The target is a response regulator from Gammaproteobacteria, possibly just one domain of it: MPVHPTRQQLLLVDDEEDANEELAELLEGEGFCCFTAPSVKEALKQLTLHPDIALVITDLRMPEESGISLIKRLREHT

The starting binder is a nanobody of 115 residues: EVQLVESGGGLVQAGESLRLSCAASGSIRGIIFMGWYRQPPGKQREGVAAITTDDETDYAESVKGRFAISKANAKNTVYLQMNSLRPEDTAVYYCKVLQIFGAYWGQGTQVTVSS

This is the structural model for those sequences.
Amino acid sequence: MPVHPTRQQLLLVDDEEDANEELAELLEGEGFCCFTAPSVKEALKQLTLHPDIALVITDLRMPEESGISLIKRLREHT
Amino acid sequence: EVQLVESGGGLVQAGESLRLSCAASGSIRGIIFMGWYRQPPGKQREGVAAITTDDETDYAESVKGRFAISKANAKNTVYLQMNSLRPEDTAVYYCKVLQIFGAYWGQGTQVTVSS
């Protein structure tokens, strides 16, 4: 199992599970470590369990946001 | 940018209570989650409690029933009421807030619980 010693931990919150998992796979391919939650309640549990979550992404269906633009913005915050 | 200032830590006896405060200032619009984390001596930082803007809460199992998180929106302040304190609650307690593209930590406040 490969180990990335420094990966930014992201939390993706979206009740559309397929879209959430698809974005998680994209971001993991770019070197992020993703946690997903289908609701705010589950997101809170993830935040309590994982202190190193640095960013939360919600509303994954933003029409002006491309995958490339999102990755660029995430890297500017890291 | 968000600045966080924790206060309310100190030395107490087991069974006593403390109330921690975390005042947020700066660019505070868009905060999604606020929470308390702690780092016991020689251990990794762990989550304690979290709250959303809609007052949904979550707690670590070790503190359920003893600790309560709350907030005062008018003061941009989050609180942690810690009751029935135990020596194992000894730690530096940190406030954390999350905005959509940023996380911010306070500097920490020491809580020491003696037997």

Residues are numbered sequentially along each chain, not by an antibody scheme. The site combines a target helix bearing V40, L44, K45, L47 and T48, a loop at P51 to A54, a strand at L55 and V56, and a further helical patch around R73 and H77. At the start, binder F33, Y37, T52, D58 and L98 meet the first helix, K96 and A103 meet the loop, and F101 reaches the further patch.

Every structure and binding effect here comes from computation, not measurement. Each variant is built on and compared with the incumbent, the best design so far.

## Variant 1: G102->L

Q: What does G102->L do in the binder's CDR3 loop?

A: It is predicted to impair binding. The glycine only grazes target A54 and L55, and the leucine variant cannot be placed with confidence. The loop may need glycine's small size or backbone freedom.

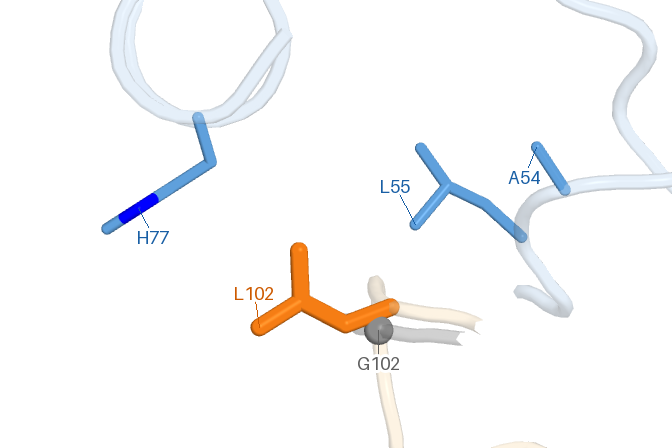
Binder G102->L, with the old residue in gray, the new side chain in orange and target A54, L55 and H77 in blue. In every panel, a dashed line is a polar contact in that particular model; the text goes by what most predictions agree on, which may be fewer bonds.

## Variant 2: K96->M

Q: How does K96->M, at the base of CDR3, fare?

A: It comes out behind in the prediction. Lysine hydrogen-bonds to the backbone of target P51 and I53. No reliable pose emerges with methionine, whose side chain cannot donate such bonds, a plausible reason for the loss.

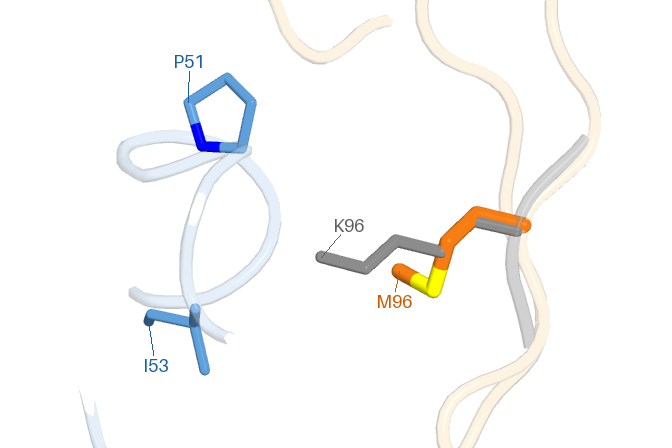
K96->M laid onto the earlier design's pose, with target P51 and I53.

## Variant 3: I100->V

Q: What follows from I100->V in CDR3?

A: The swap is predicted to be tolerated, without gain, so the incumbent stays. Isoleucine brushes target L55, V56 and T58, and valine still brushes L55 and V56, suggesting the missing carbon contributes little.

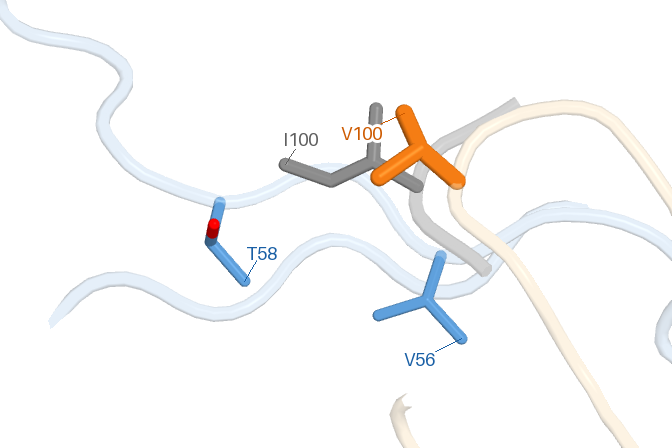
I100->V beside target V56 and T58.

## Variant 4: F101->L

Q: What happens when F101->L replaces a CDR3 ring with a branched chain?

A: Predicted binding is about the same, and the swap is not kept. Phenylalanine lies against target L55, L70, R73, L74 and H77, with its backbone hydrogen-bonded to H77. Leucine retains only packing against H77, so the ring seems less important than its contacts suggest.

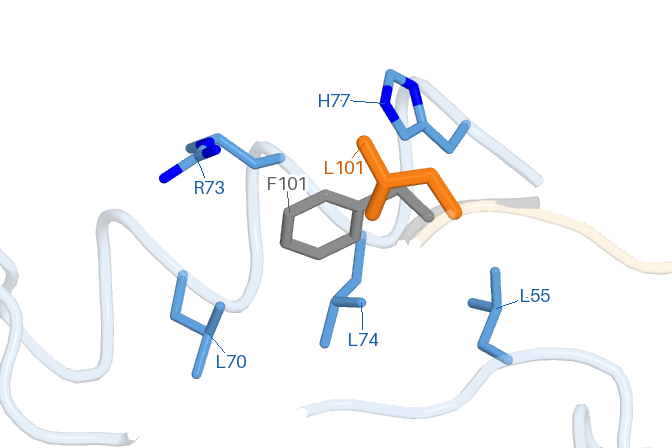
F101->L with target L55, L70, R73, L74 and H77.

## Variant 5: D58->S and G102->V

Q: How do D58->S in CDR2 and G102->V in CDR3 do together?

A: This variant is less likely to bind, by the model. Aspartate rests against target L44 and K45 and hydrogen-bonds to T48, while the glycine skims target A54 and L55. The new arrangement is uncertain, and neither swap can be blamed alone.

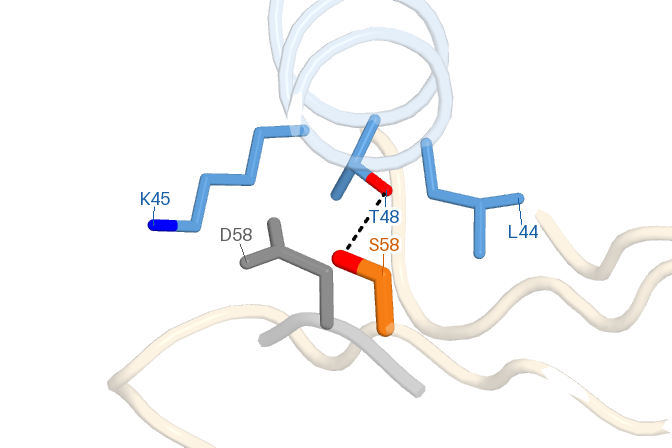
D58->S near target L44, K45 and T48.

## Variant 6: F101->I and G102->P

Q: What about the neighboring CDR3 swaps F101->I and G102->P?

A: Together they are predicted to be damaging. The ring lying against target L55 and the H77 patch is removed, and proline restricts the backbone beside target A54. Stiffening may matter, but the swaps are not separated and their new contacts are unresolved.

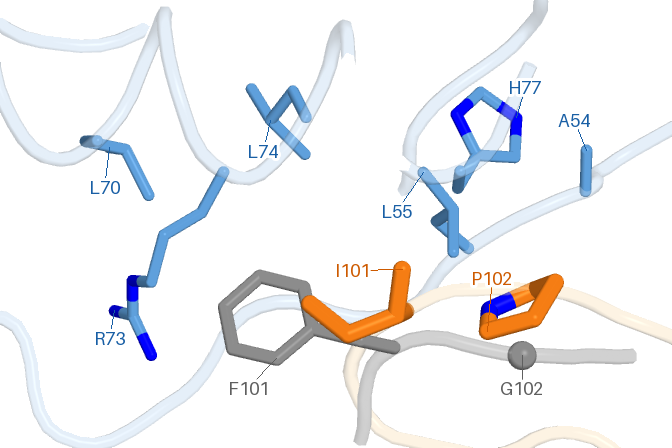
F101->I and G102->P with target A54, L55, L70, R73, L74 and H77.

## Variant 7: D58->Q

Q: How does the single CDR2 swap D58->Q compare?

A: Predicted binding is weaker, with no dependable pose. Glutamine is longer and neutral, so it may miss aspartate's hydrogen bond to target T48 or its likely attraction to positively charged K45.

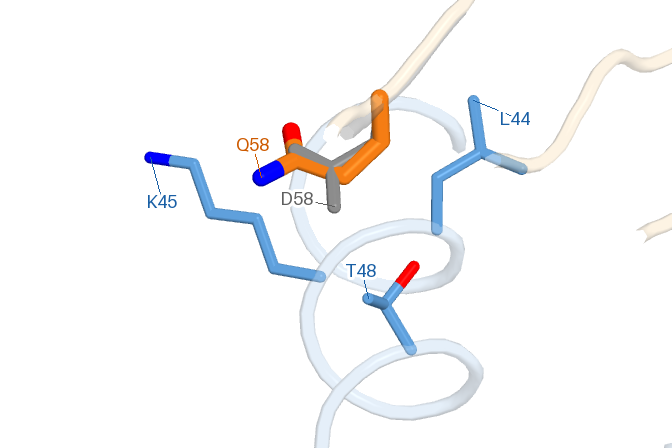
D58->Q beside target L44, K45 and T48.

## Variant 8: D58->W

Q: What does a large aromatic side chain do here, in D58->W?

A: It is predicted to impair binding. Tryptophan could in principle cover target L44, but the model finds no convincing placement. Its bulk may fit poorly where aspartate meets target K45 and T48.

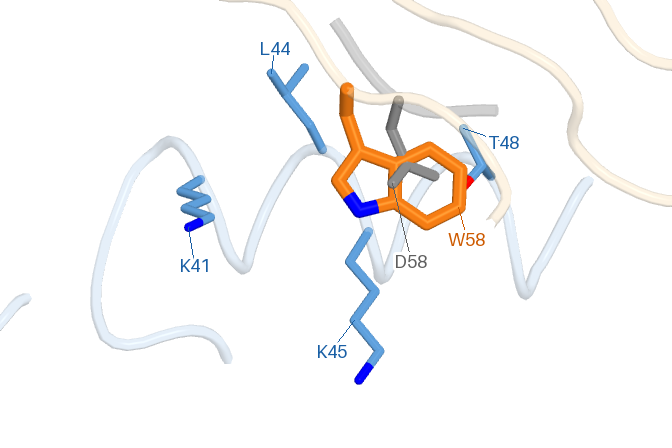
D58->W with target K41, L44, K45 and T48.

## Variant 9: Y59->N

Q: One step along CDR2, what comes of Y59->N?

A: It comes out roughly level in the prediction, leaving the incumbent in place. Tyrosine and asparagine each make only glancing contact with target T48, suggesting a peripheral position.

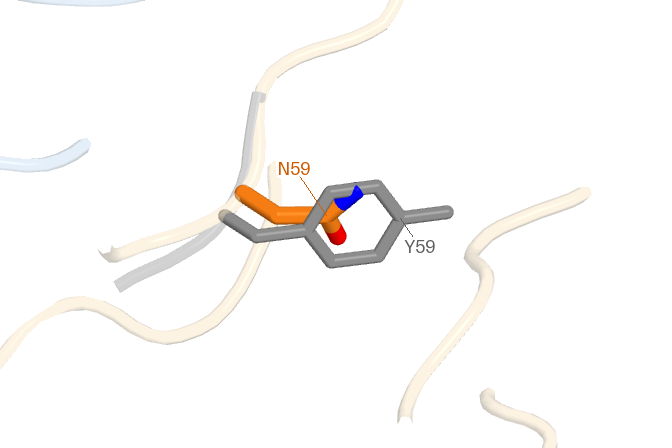
Y59->N, with no target residue close enough to be drawn.

## Variant 10: D58->F

Q: Where does D58->F in CDR2 leave the design?

A: It falls behind in the prediction, with its position on the target unsettled. Phenylalanine cannot reproduce aspartate's hydrogen bond to target T48. Alongside glutamine and tryptophan, this points to a preference for a short, acidic side chain.

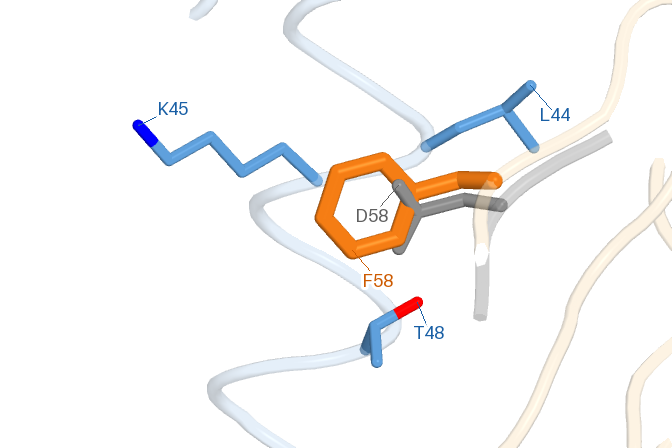
D58->F near target L44, K45 and T48.

## Variant 11: L98->F

Q: What is the effect of L98->F in CDR3?

A: It is predicted to improve binding, and this variant becomes the incumbent. Leucine packs against target L47 alone, whereas phenylalanine also reaches I53 and V56. The broader ring probably covers more of the hydrophobic surface where helix, loop and strand meet.

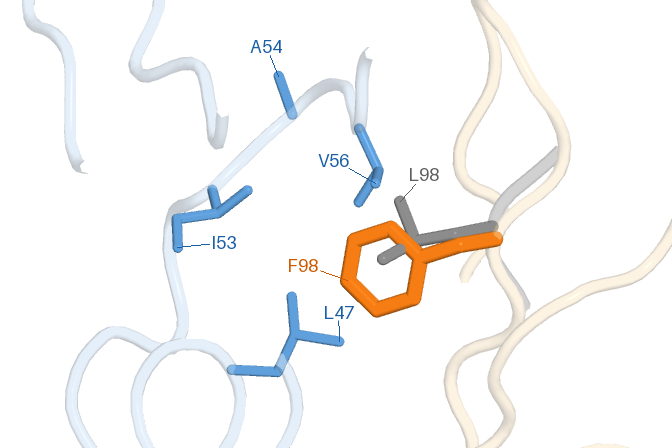
L98->F with target L47, I53, A54 and V56.

## Variant 12: G102->I

Q: With binder F98 in place, how does G102->I fare in CDR3?

A: Predicted binding is far weaker. Glycine's light touch on target A54 and L55 gives way to a complex too uncertain to interpret. Isoleucine branches close to the backbone and may disturb the loop's shape.

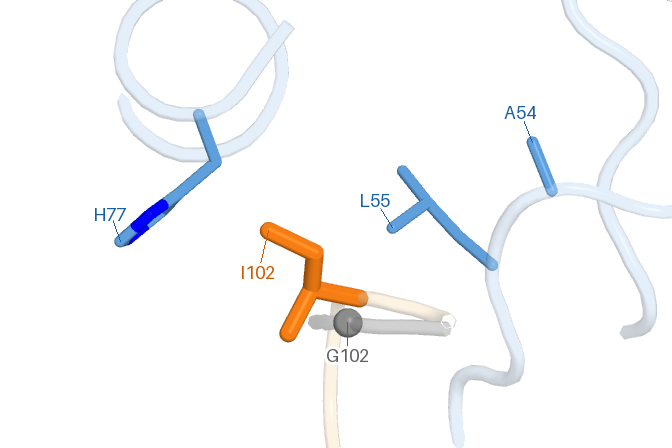
G102->I beside target A54, L55 and H77.

## Variant 13: T52->S

Q: What happens when T52->S removes a methyl group from CDR2?

A: The swap is predicted to be advantageous and joins F98 in the incumbent. Threonine contacts target V40 and L44. Serine keeps only L44, while binder E56 now settles against target V40. The smaller residue may let CDR2 sit more comfortably on the helix.

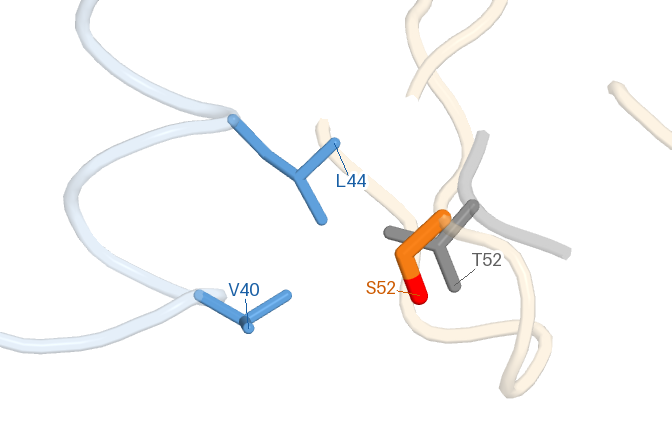
T52->S with target V40 and L44.

## Variant 14: G102->L

Q: How does G102->L behave in a binder carrying S52 and F98?

A: It comes out far behind in the prediction. Where glycine skims target A54 and L55, leucine leans on H77, and binder F101 gains a backbone-to-backbone hydrogen bond with target V56. These added contacts do not explain the loss, though a strained loop could.

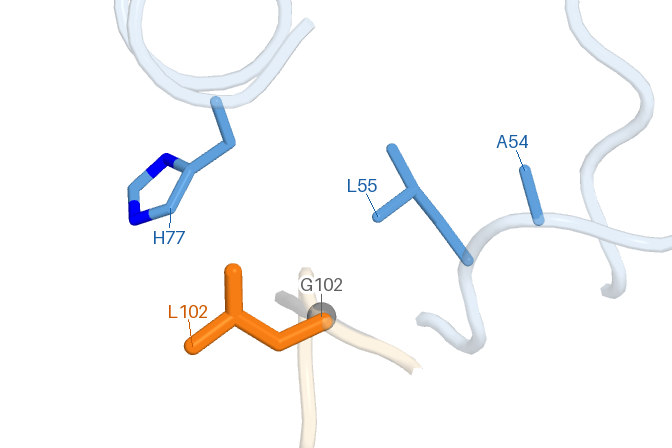
G102->L near target A54, L55 and H77.

## Variant 15: Q99->L and F101->S

Q: What results from pairing Q99->L with F101->S in CDR3?

A: The variant is more likely to bind, by the model, and both swaps enter the incumbent. Position 99 trades a faint contact with target V56 for one with L55. Serine gives up the ring's packing against target L70, R73, L74 and H77, but its backbone still hydrogen-bonds to H77.

Elsewhere, binder F33 gains contact with target V40, and binder A103 gains packing and a backbone-to-backbone hydrogen bond with target A54. The binder may be seated better overall, though neither swap can take the credit alone.

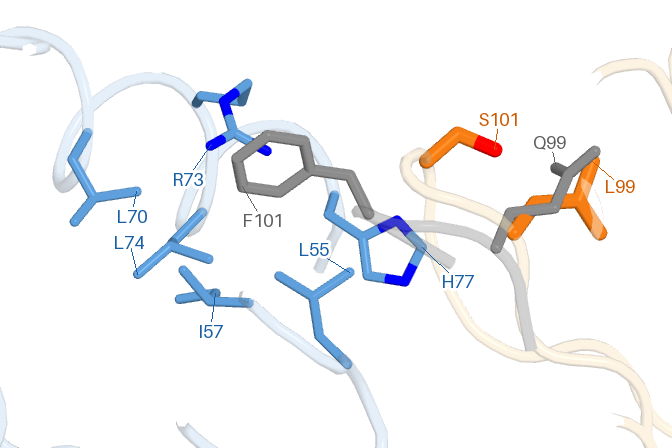
Q99->L and F101->S with target L55, I57, L70, R73, L74 and H77.

## Variant 16: K96->E

Q: What does the CDR3 charge reversal K96->E do?

A: It is predicted to impair binding severely, and no trustworthy pose remains. Lysine donates hydrogen bonds to the backbone of target P51 and I53. Glutamate, like methionine, cannot, and its negative charge may also repel the carbonyl oxygens and nearby target D52.

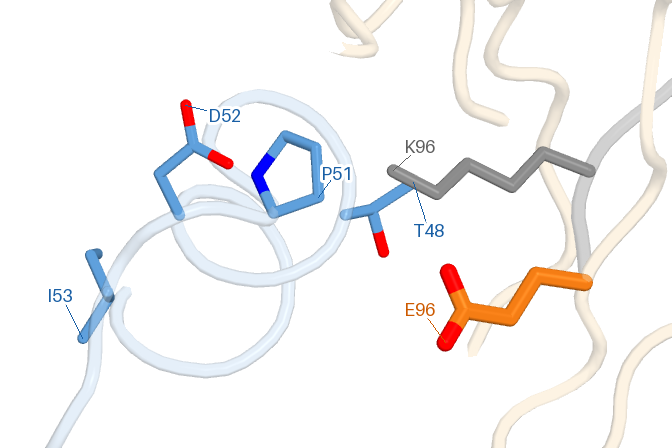
K96->E with target T48, P51, D52 and I53.

## What this target wants

The best design carries T52->S, L98->F, Q99->L and F101->S. It comes out far ahead of the start in the prediction, with a confidently modelled interface.

Its sequence is: EVQLVESGGGLVQAGESLRLSCAASGSIRGIIFMGWYRQPPGKQREGVAAISTDDETDYAESVKGRFAISKANAKNTVYLQMNSLRPEDTAVYYCKVFLISGAYWGQGTQVTVSS

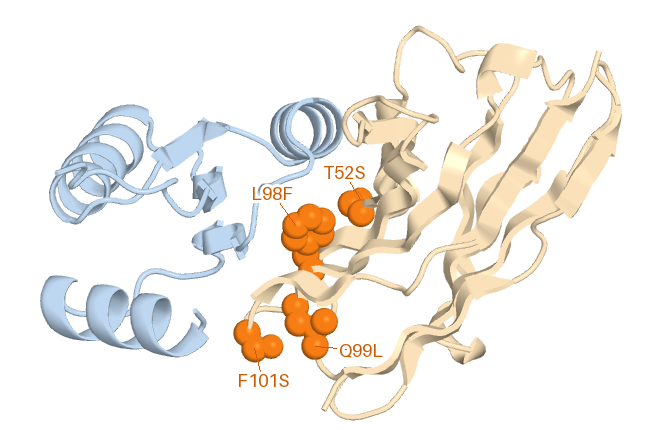
The whole final complex, with the target pale blue, the binder pale orange and side chains that differ from the start as orange spheres.

The predictions favor an aromatic center, with binder F33 against target V40, A43, L44, L47 and V56, and binder F98 across target L47, I53 and V56. Polar anchors surround it: binder K96 bonds to the target backbone at P51 and I53, binder Y37 to the backbone of target L47, and the short, acidic binder D58 to target T48. The binder's own backbone at 101 and 103 bonds to target H77 and A54, respectively.

Elsewhere in the binder, the predictions favor serine at 52, glycine at 102, and serine at 101 paired with leucine at 99, while 59 and 100 tolerate the swaps tried. They argue against losing the lysine at 96, placing larger neutral residues at 58, or adding bulk at 102.